The target is a bacteriocin immunity protein from Bacilli.

Target sequence: MHLSIQNQLTLLHDLLDEQITYKKVSIDEYKQIKKLVQSIITNRDVEGELLNILPEIYYYGIKGENAQSYFAHITENEQKIKRWLRMINQVKLHQSG

Starting binder sequence: PVEEILRALESEIRGSGLSEEQARMMFRRALRMVEIDDVSPRDERFIESFVQDFAREQGVDPDAARELLERFLRLRYG

Folding the sequences together gives this model.
């Protein structure tokens, strides 16, 4: 089923935002990040700025699935996650116009 | 749409024993299961299992959580 790019970005934003807000995640949520990134990359409406960060987010999901400590994985990547959230928000505002 | 529905259900959330943050967390997680993992929003087994796990994790009443989740899903998906 094909989701709109706005829906996909909202879901991705919420996933990442919750991780840094609560410092908690489940393995299923890392799998959801991977699935969602793969879906966004194939969406014809994806902007090129997102194409630069989506592989980073995908790799974050892979590392998270194999991490010994999810808390450590989140905290070590917190600045990257904040940067990704800013880019996602920028793209969401741009594409809504 | 989670924030709009949270506003619409504000009094129900207040009466449920769940905090606004707990309700937001529940709704966002359920939305992802439906949208990303292709779970039907009308799947009774999904709703039951999800609610029990969430209620156990958060220390909230599972019946209250179920009622809120079902209202959320109905508003979001009809």
């Amino acid at each position: 089923m094909h989701l709109s790019i706005q829906n996909q970005l909202t879901l991705l934003h919420d996933l990442l935002d919750e991780q840094i807000t609560y410092k908690k995640v489940s393995i299923d949520e890392y799998k959801q990040i991977k699935k969602l990134v793969q879906s966004i990359i194939t969406n014809r409406d994806v902007e090129g700025e997102l194409l630069n960060i989506l592989p980073e987010i995908y790799y974050y999901g892979i590392k998270g699935e194999n991490a010994q400590s999810y808390f450590a994985h989140i905290t070590e990547n917190e600045q990257k996650i904040k940067r990704w959230l800013r880019m996602i928000n920028q793209v969401k505002l741009h594409q809504s116009g | 749409p989670v924030e709009e529905i949270l506003r619409a259900l504000e009094s129900e959330i207040r009466g449920s024993g769940l905090s606004e943050e707990q309700a937001r967390m529940m709704f966002r997680r359920a939305l992802r299961m439906v949208e990303i993992d292709d779970v039907s929003p009308r799947d009774e087994r999904f709703i039951e299992s999800f609610v029990q796990d969430f209620a156990r994790e958060q220390g909230v009443d599972p019946d209250a959580a179920r009622e809120l989740l079902e209202r959320f899903l109905r508003l979001r998906y009809g």

All structures and effects on binding described here are computed predictions, not laboratory measurements.

## Design 1: positions 33 and 35

With M to L at position 33 and E to Q at position 35, both in its second helix, the binder is predicted to be about as effective as the baseline, which is the starting sequence. Either residue at 33 only grazes target Q32. Binder E35 rests against target L3 and L11, while Q35 keeps only L3. The binder also shifts, its R28 leaving target D14 and its L31 leaving target L11, at no apparent net cost. Neither change is kept.

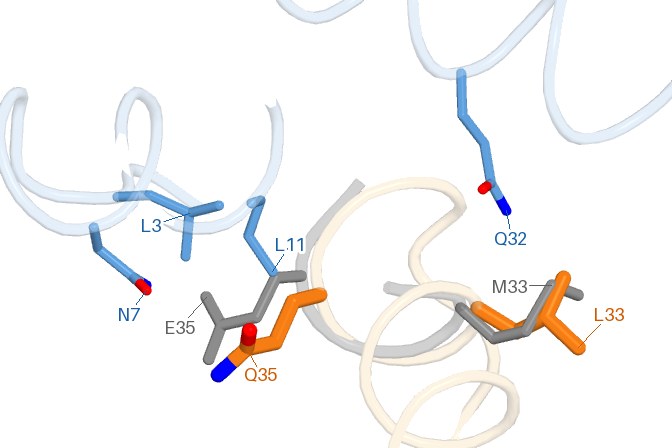
M to L at 33 and E to Q at 35 near target L3, L11 and Q32, with old side chains in gray, new ones in orange and target residues in blue. Throughout, dashed lines are the polar contacts of just the one model drawn; the discussion ignores those that don't recur across predictions.

## Design 2: position 32

With R to N at position 32, binding probably deteriorates. Binder R32, in the second helix, lies against target L15 and forms salt bridges with target E18 and E29. Asparagine is short and neutral, so it presumably cannot fill either role. The variant has no reliable placement on the target, and the baseline keeps R32.

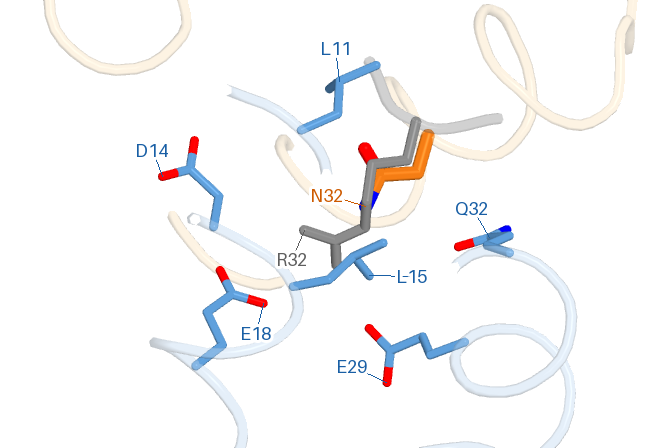
R to N at position 32, with target L15, E18 and E29.

## Design 3: position 32

R to D at position 32 is predicted to make the binder stick much less tightly. No dependable complex emerges, and the change is dropped. Aspartate is about as short as asparagine, but it also brings a negative charge toward target E18 and E29. Repulsion where arginine offers attraction could explain the larger loss.

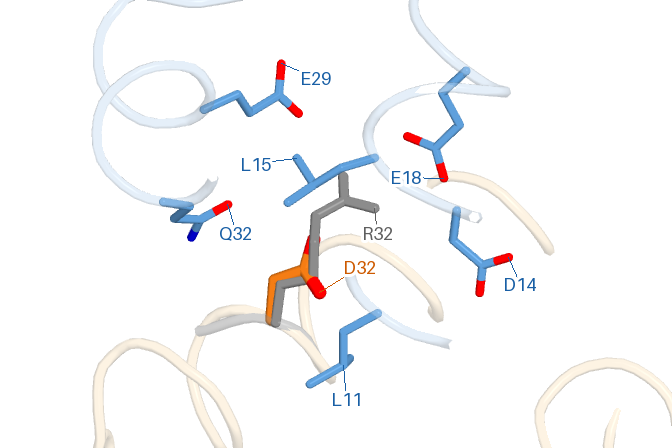
R to D at position 32, overlaid on the baseline pose near target L15, E18 and E29.

## Design 4: positions 35 and 37

With E to M at position 35 and D to M at position 37, predicted recognition of the target is poorer. Binder D37, in the second helix, hydrogen bonds to target Q32 and pairs with the positive charge of target K35. Methionine cannot replace that polar chemistry, although it could suit the leucines facing position 35. The variant's placement is uncertain and the effects cannot be separated. Both changes are discarded.

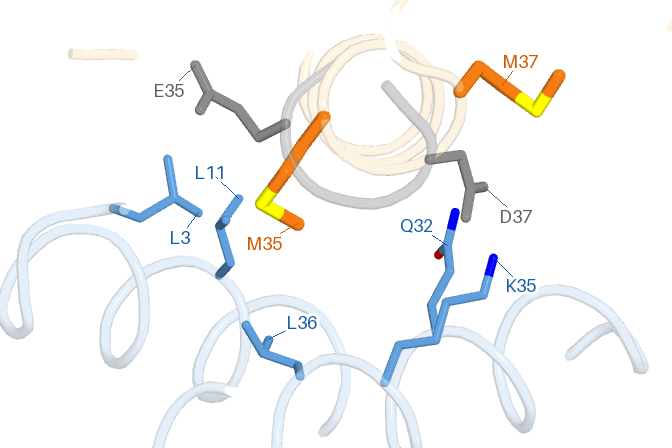
E to M at 35 and D to M at 37, overlaid on the baseline pose near target L3, L11, Q32 and K35.

## Design 5: positions 32 and 35

R to K at position 32 with E to M at position 35 is likely a major setback. Lysine keeps the positive charge but lacks arginine's broad guanidinium group, which may be needed to span target E18 and E29. With no trustworthy pose, and with the residue facing target L3 and L11 altered too, that remains a guess. The baseline stands.

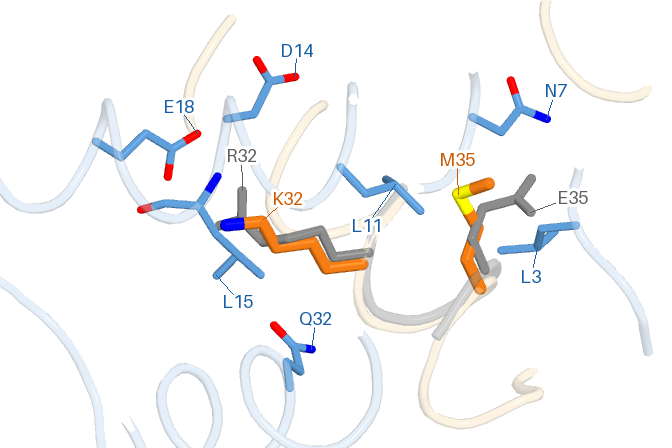
R to K at 32 and E to M at 35, overlaid on the baseline pose near target L3, L11, L15 and E18.

## Design 6: position 35

As a variant of the baseline, Y in place of E at position 35 is predicted to be a far weaker binder. Target L3 and L11 offer a hydrophobic surface, but a large, rigid ring may not fit where the flexible glutamate lies. No convincing pose is available to check this, and E35 stays.

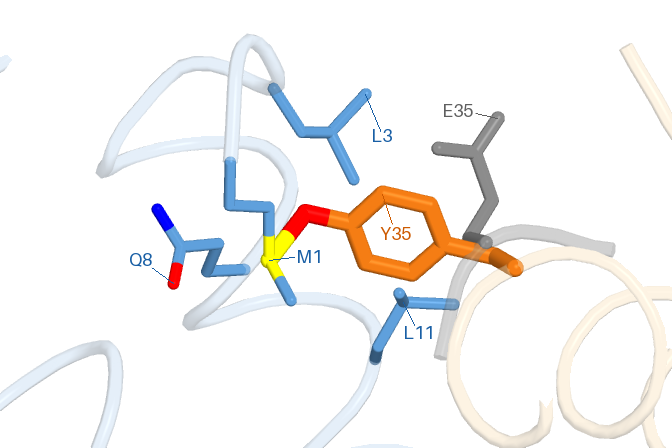
E to Y at position 35, with target M1, L3, Q8 and L11.

## Design 7: position 28

For R to N at position 28, binding probably worsens. From the second helix, binder R28 forms salt bridges with an acidic patch made of target D14, D17 and E18. The shorter, uncharged N28 only brushes D14 and E18. Binder I36 gains contact with target L36, apparently too little to compensate, so R28 is retained.

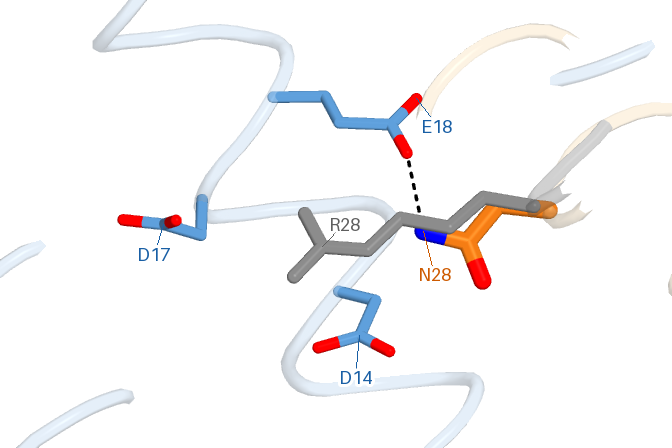
R to N at position 28, with target D14, D17 and E18.

## Design 8: position 25

Put simply, M to I at position 25 is expected to leave the binder sticking much as before. At this second-helix position, both hydrophobic side chains lie against the ring of target Y22, which suggests that they do the same job. Binder I36 again picks up target L36, without a clear benefit. The baseline is unchanged.

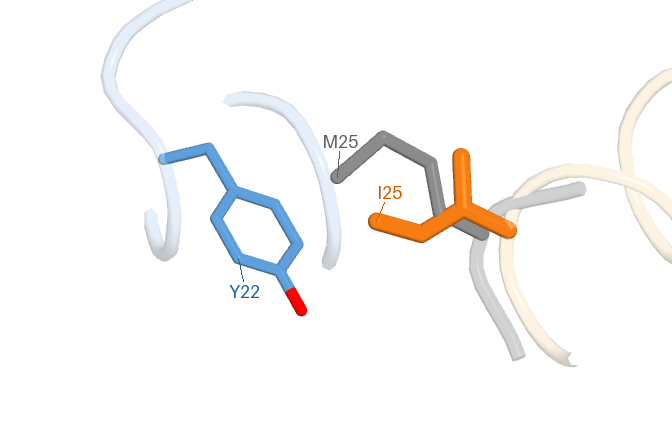
M to I at position 25, beside target Y22.

## Design 9: position 25

With M to Y at position 25, predicted recognition is better. Methionine meets only target Y22, whereas tyrosine covers both Y22 and E18. A ring with a polar tip plausibly suits this partly aromatic, partly charged surface. Elsewhere, binder I36 gains target L36 and binder R28 loses its salt bridge with target E18. This design becomes the baseline.

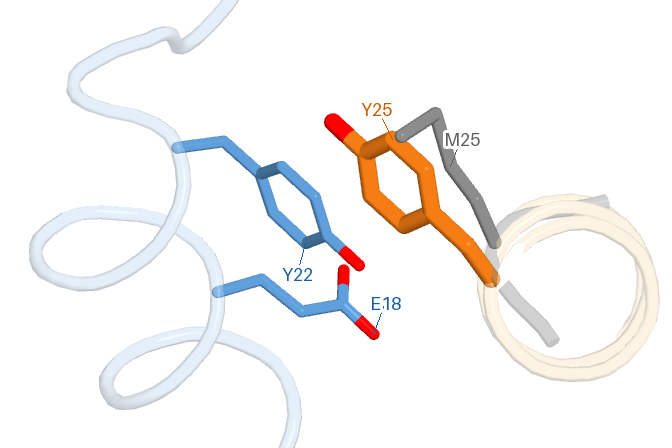
M to Y at position 25, with target E18 and Y22.

## Design 10: position 25

Y to F at position 25 is likely a step backward. Phenylalanine lies against target E18 and Y22 just as tyrosine does, so the contacts do not explain the loss. The only chemical difference is the hydroxyl, which may make the ring a better neighbor for the charged E18, though no hydrogen bond is evident. Y25 stays.

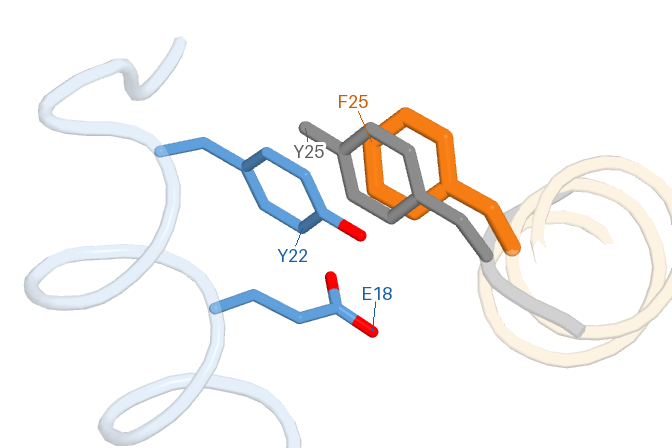
Y to F at position 25, with target E18 and Y22.

## Design 11: positions 25 and 31

With Y to G at position 25 and L to N at position 31, the binder is predicted to be weaker than the baseline. G25 has no side chain to cover target E18 and Y22, and N31 hardly reaches target L11, which the leucine rests on. Binder I36 also loses target L36. Binder R28 regains its salt bridge with target E18 and binder R32 hydrogen bonds to target Q32, but these seem not to repay the lost packing. Neither change is kept.

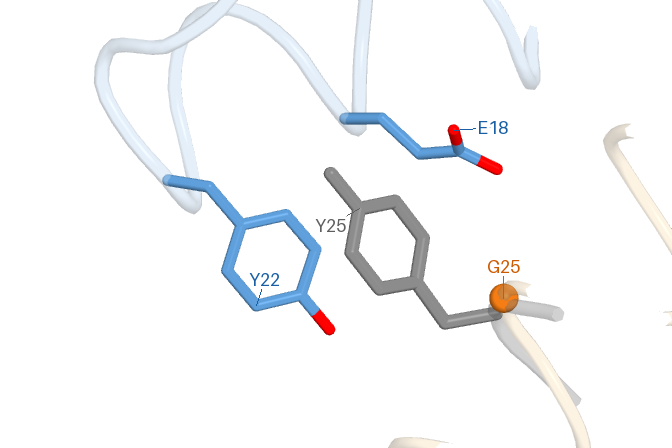
Y to G at position 25, with target E18 and Y22.

## Design 12: position 36

For I to M at position 36, binding probably deteriorates sharply. Binder I36, in the second helix, nestles among target L11, Q32, K35 and L36. Methionine keeps these neighbors and adds a backbone hydrogen bond to target K35, while binder R28 gains a salt bridge with target D17. The contacts therefore do not account for the result. Isoleucine's compact, branched shape may simply fit better, and it is retained.

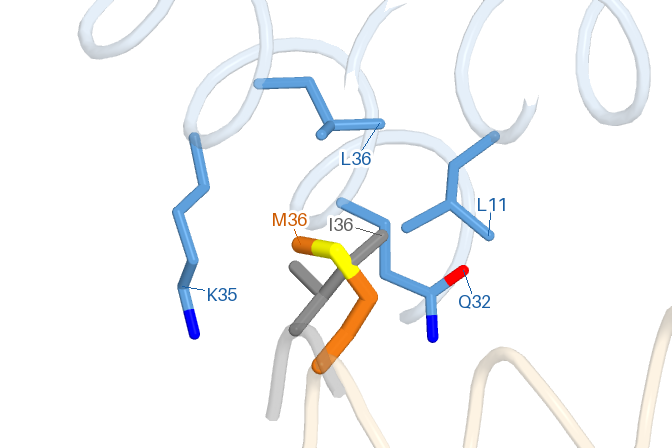
I to M at position 36, among target L11, Q32, K35 and L36.

## Design 13: positions 33 and 35

M to R at position 33 with E to Q at position 35 is predicted to make the binder stick more tightly. Binder M33 only skims target Q32, whereas R33 reaches target D28, lying against it and forming a salt bridge. Position 35 touches target L3 both before and after. The new charge pair is a plausible explanation, but neither change is tested alone. Both enter the baseline.

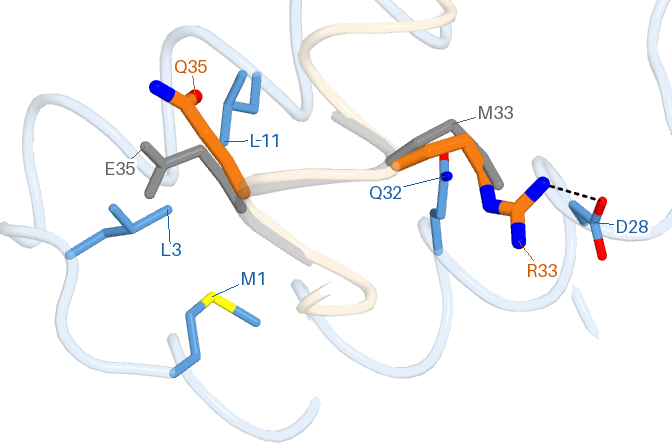
M to R at 33 and E to Q at 35, with target L3, L11, D28 and Q32.

## Design 14: position 35

With Q to M at position 35, predicted recognition improves. Glutamine contacts only target L3, in a loop, while methionine also reaches L11, in a helix. A flexible, nonpolar chain seems well matched to these leucines. M35 joins the baseline. Its poor showing in designs 4 and 5 may thus reflect the accompanying changes, although the baseline there is also different.

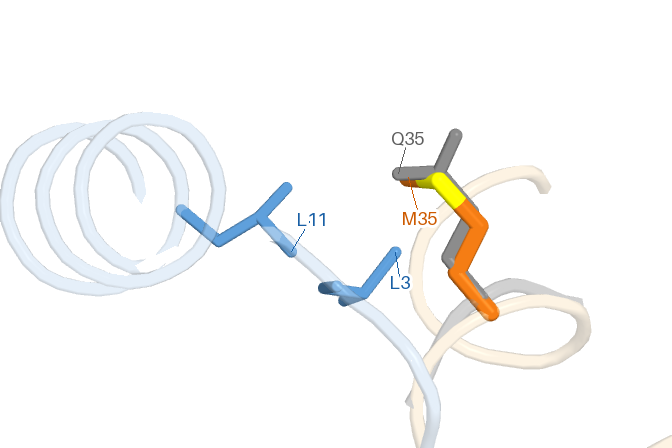
Q to M at position 35, with target L3 and L11.

## Design 15: positions 28 and 36

R to K at position 28 with I to W at position 36 is likely a severe setback. Binder R28 by now makes only glancing contact with target D14 and E18, while I36 remains closely surrounded by target L11, Q32, K35 and L36. Crowding by the bulky tryptophan is a reasonable suspicion, but the changes come together and yield no reliable pose. Both are dropped.

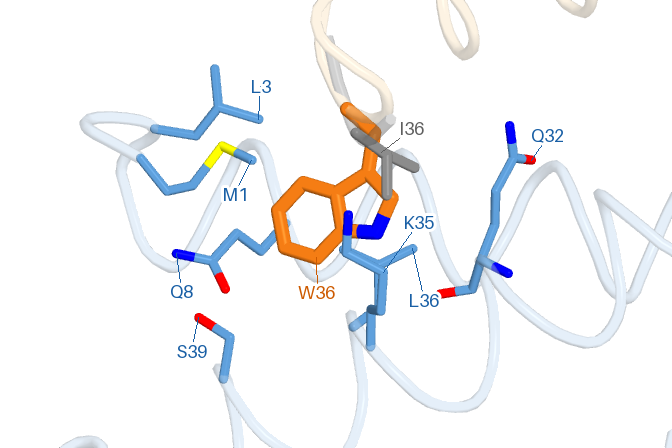
I to W at position 36, near target Q32, K35 and L36.

## Design 16: positions 33 and 36

With R to L at position 33 and I to K at position 36, the modelled binder is far weaker than the baseline. L33 loses the salt bridge with target D28 and finds no lasting partner. The binder adopts a different pose, in which K36 pairs with target D17 and hydrogen bonds to target T21. Lysine may be unwelcome at the original site, beside target leucines and the like-charged K35. The baseline keeps R33 and I36.

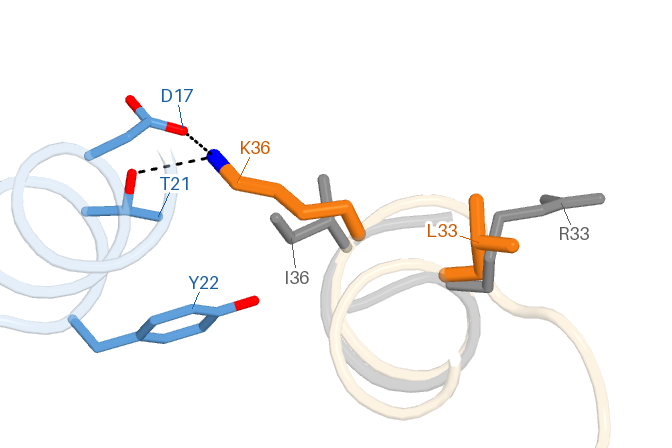
R to L at 33 and I to K at 36 near target D17, T21 and Y22, with the old binder overlaid on the new pose.

## Design 17: positions 28 and 36

For R to E at position 28 with I to K at position 36, binding probably falls off steeply. Glutamate brings a negative charge toward target D14 and E18, and lysine again puts a charge where isoleucine packs against target L11 and L36. Either could be harmful, and no credible pose is found. Neither is carried forward.

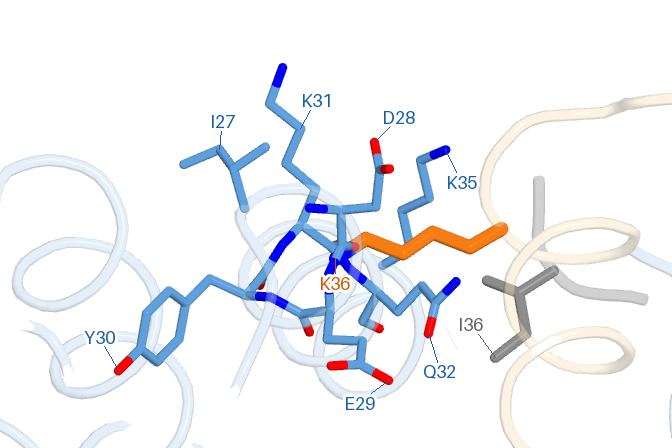
I to K at position 36, overlaid on the baseline pose near target D28, K31, Q32 and K35.

## Design 18: positions 32 and 57

R to I at position 32 with E to I at position 57 is expected to loosen the binder's hold greatly. In the baseline, binder R32 lies against target L11 and L15 and bridges target E18 and E29. Binder E57, in the third helix, rests on target K24 in a loop. Isoleucines remove the complementary charge at both places, which may explain the lack of a well-defined complex. The baseline stands.

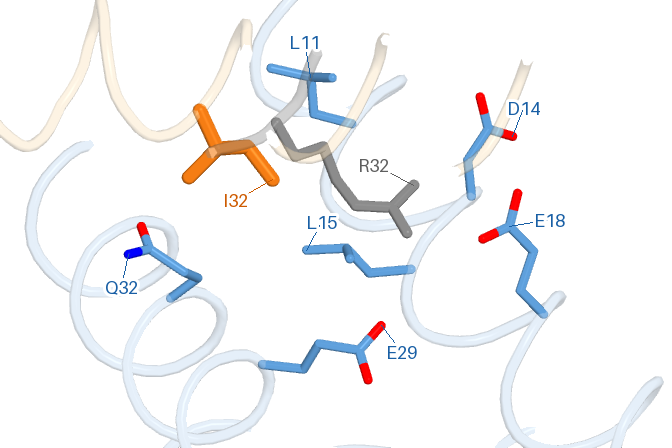
R to I at position 32, with target L11, L15, E18 and E29.

## Design 19: position 29

With R to Q at position 29, predicted recognition is much poorer. Binder R29, in the second helix, forms a salt bridge with target E29. Glutamine still reaches that residue, but with only a hydrogen bond, and binder E57 loses contact with target K24. The positive charge appears to matter beyond simply having a polar partner, so R29 is kept.

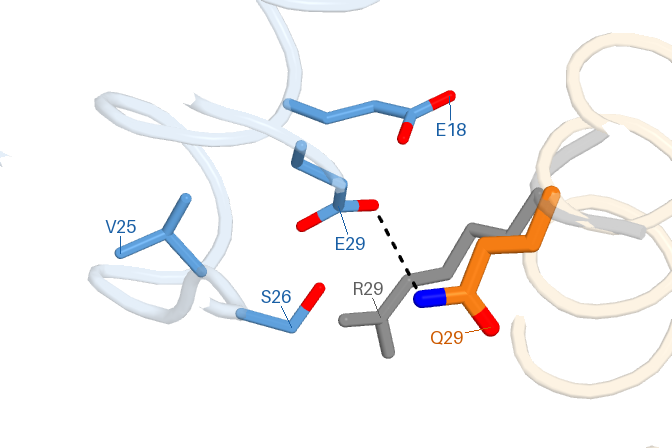
R to Q at position 29, with target E18, V25, S26 and E29.

## The resulting binder

The best overall is design 14, which is predicted to bind far better than the starting sequence and has a confidently modelled interface. Its net changes are M to Y at position 25, M to R at position 33 and E to M at position 35.

Final binder sequence: PVEEILRALESEIRGSGLSEEQARYMFRRALRRVMIDDVSPRDERFIESFVQDFAREQGVDPDAARELLERFLRLRYG

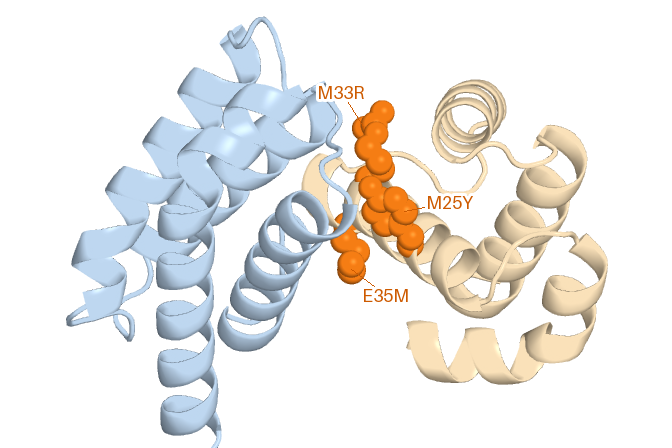
The whole final complex, with the target in pale blue, the binder in pale orange and side chains that differ from the start as orange spheres.

## What this target wants

The predictions favor a binder whose second helix presents arginines to the target's acidic residues. Binder R32 pairs with target E18 and E29 while lying against L11 and L15, binder R29 also pairs with target E29, and binder R33 reaches target D28. Binder R28 is preferred to asparagine in the starting design, though it ends up at the margin of the interface.

For packing, they favor Y at 25 against target E18 and Y22, M at 35 against target L3 and L11, and I at 36 among target L11, Q32, K35 and L36. Around these, binder E21 hydrogen bonds to target Y22, binder D37 engages target Q32 and K35, and binder E57 rests on target K24, though none of these is tested alone.

The changes to avoid, by these predictions, are neutral or acidic replacements at 32, glutamine at 29, phenylalanine at 25 and tyrosine at 35. Every design that replaces I36 also fares much worse, even with methionine, which preserves its contacts.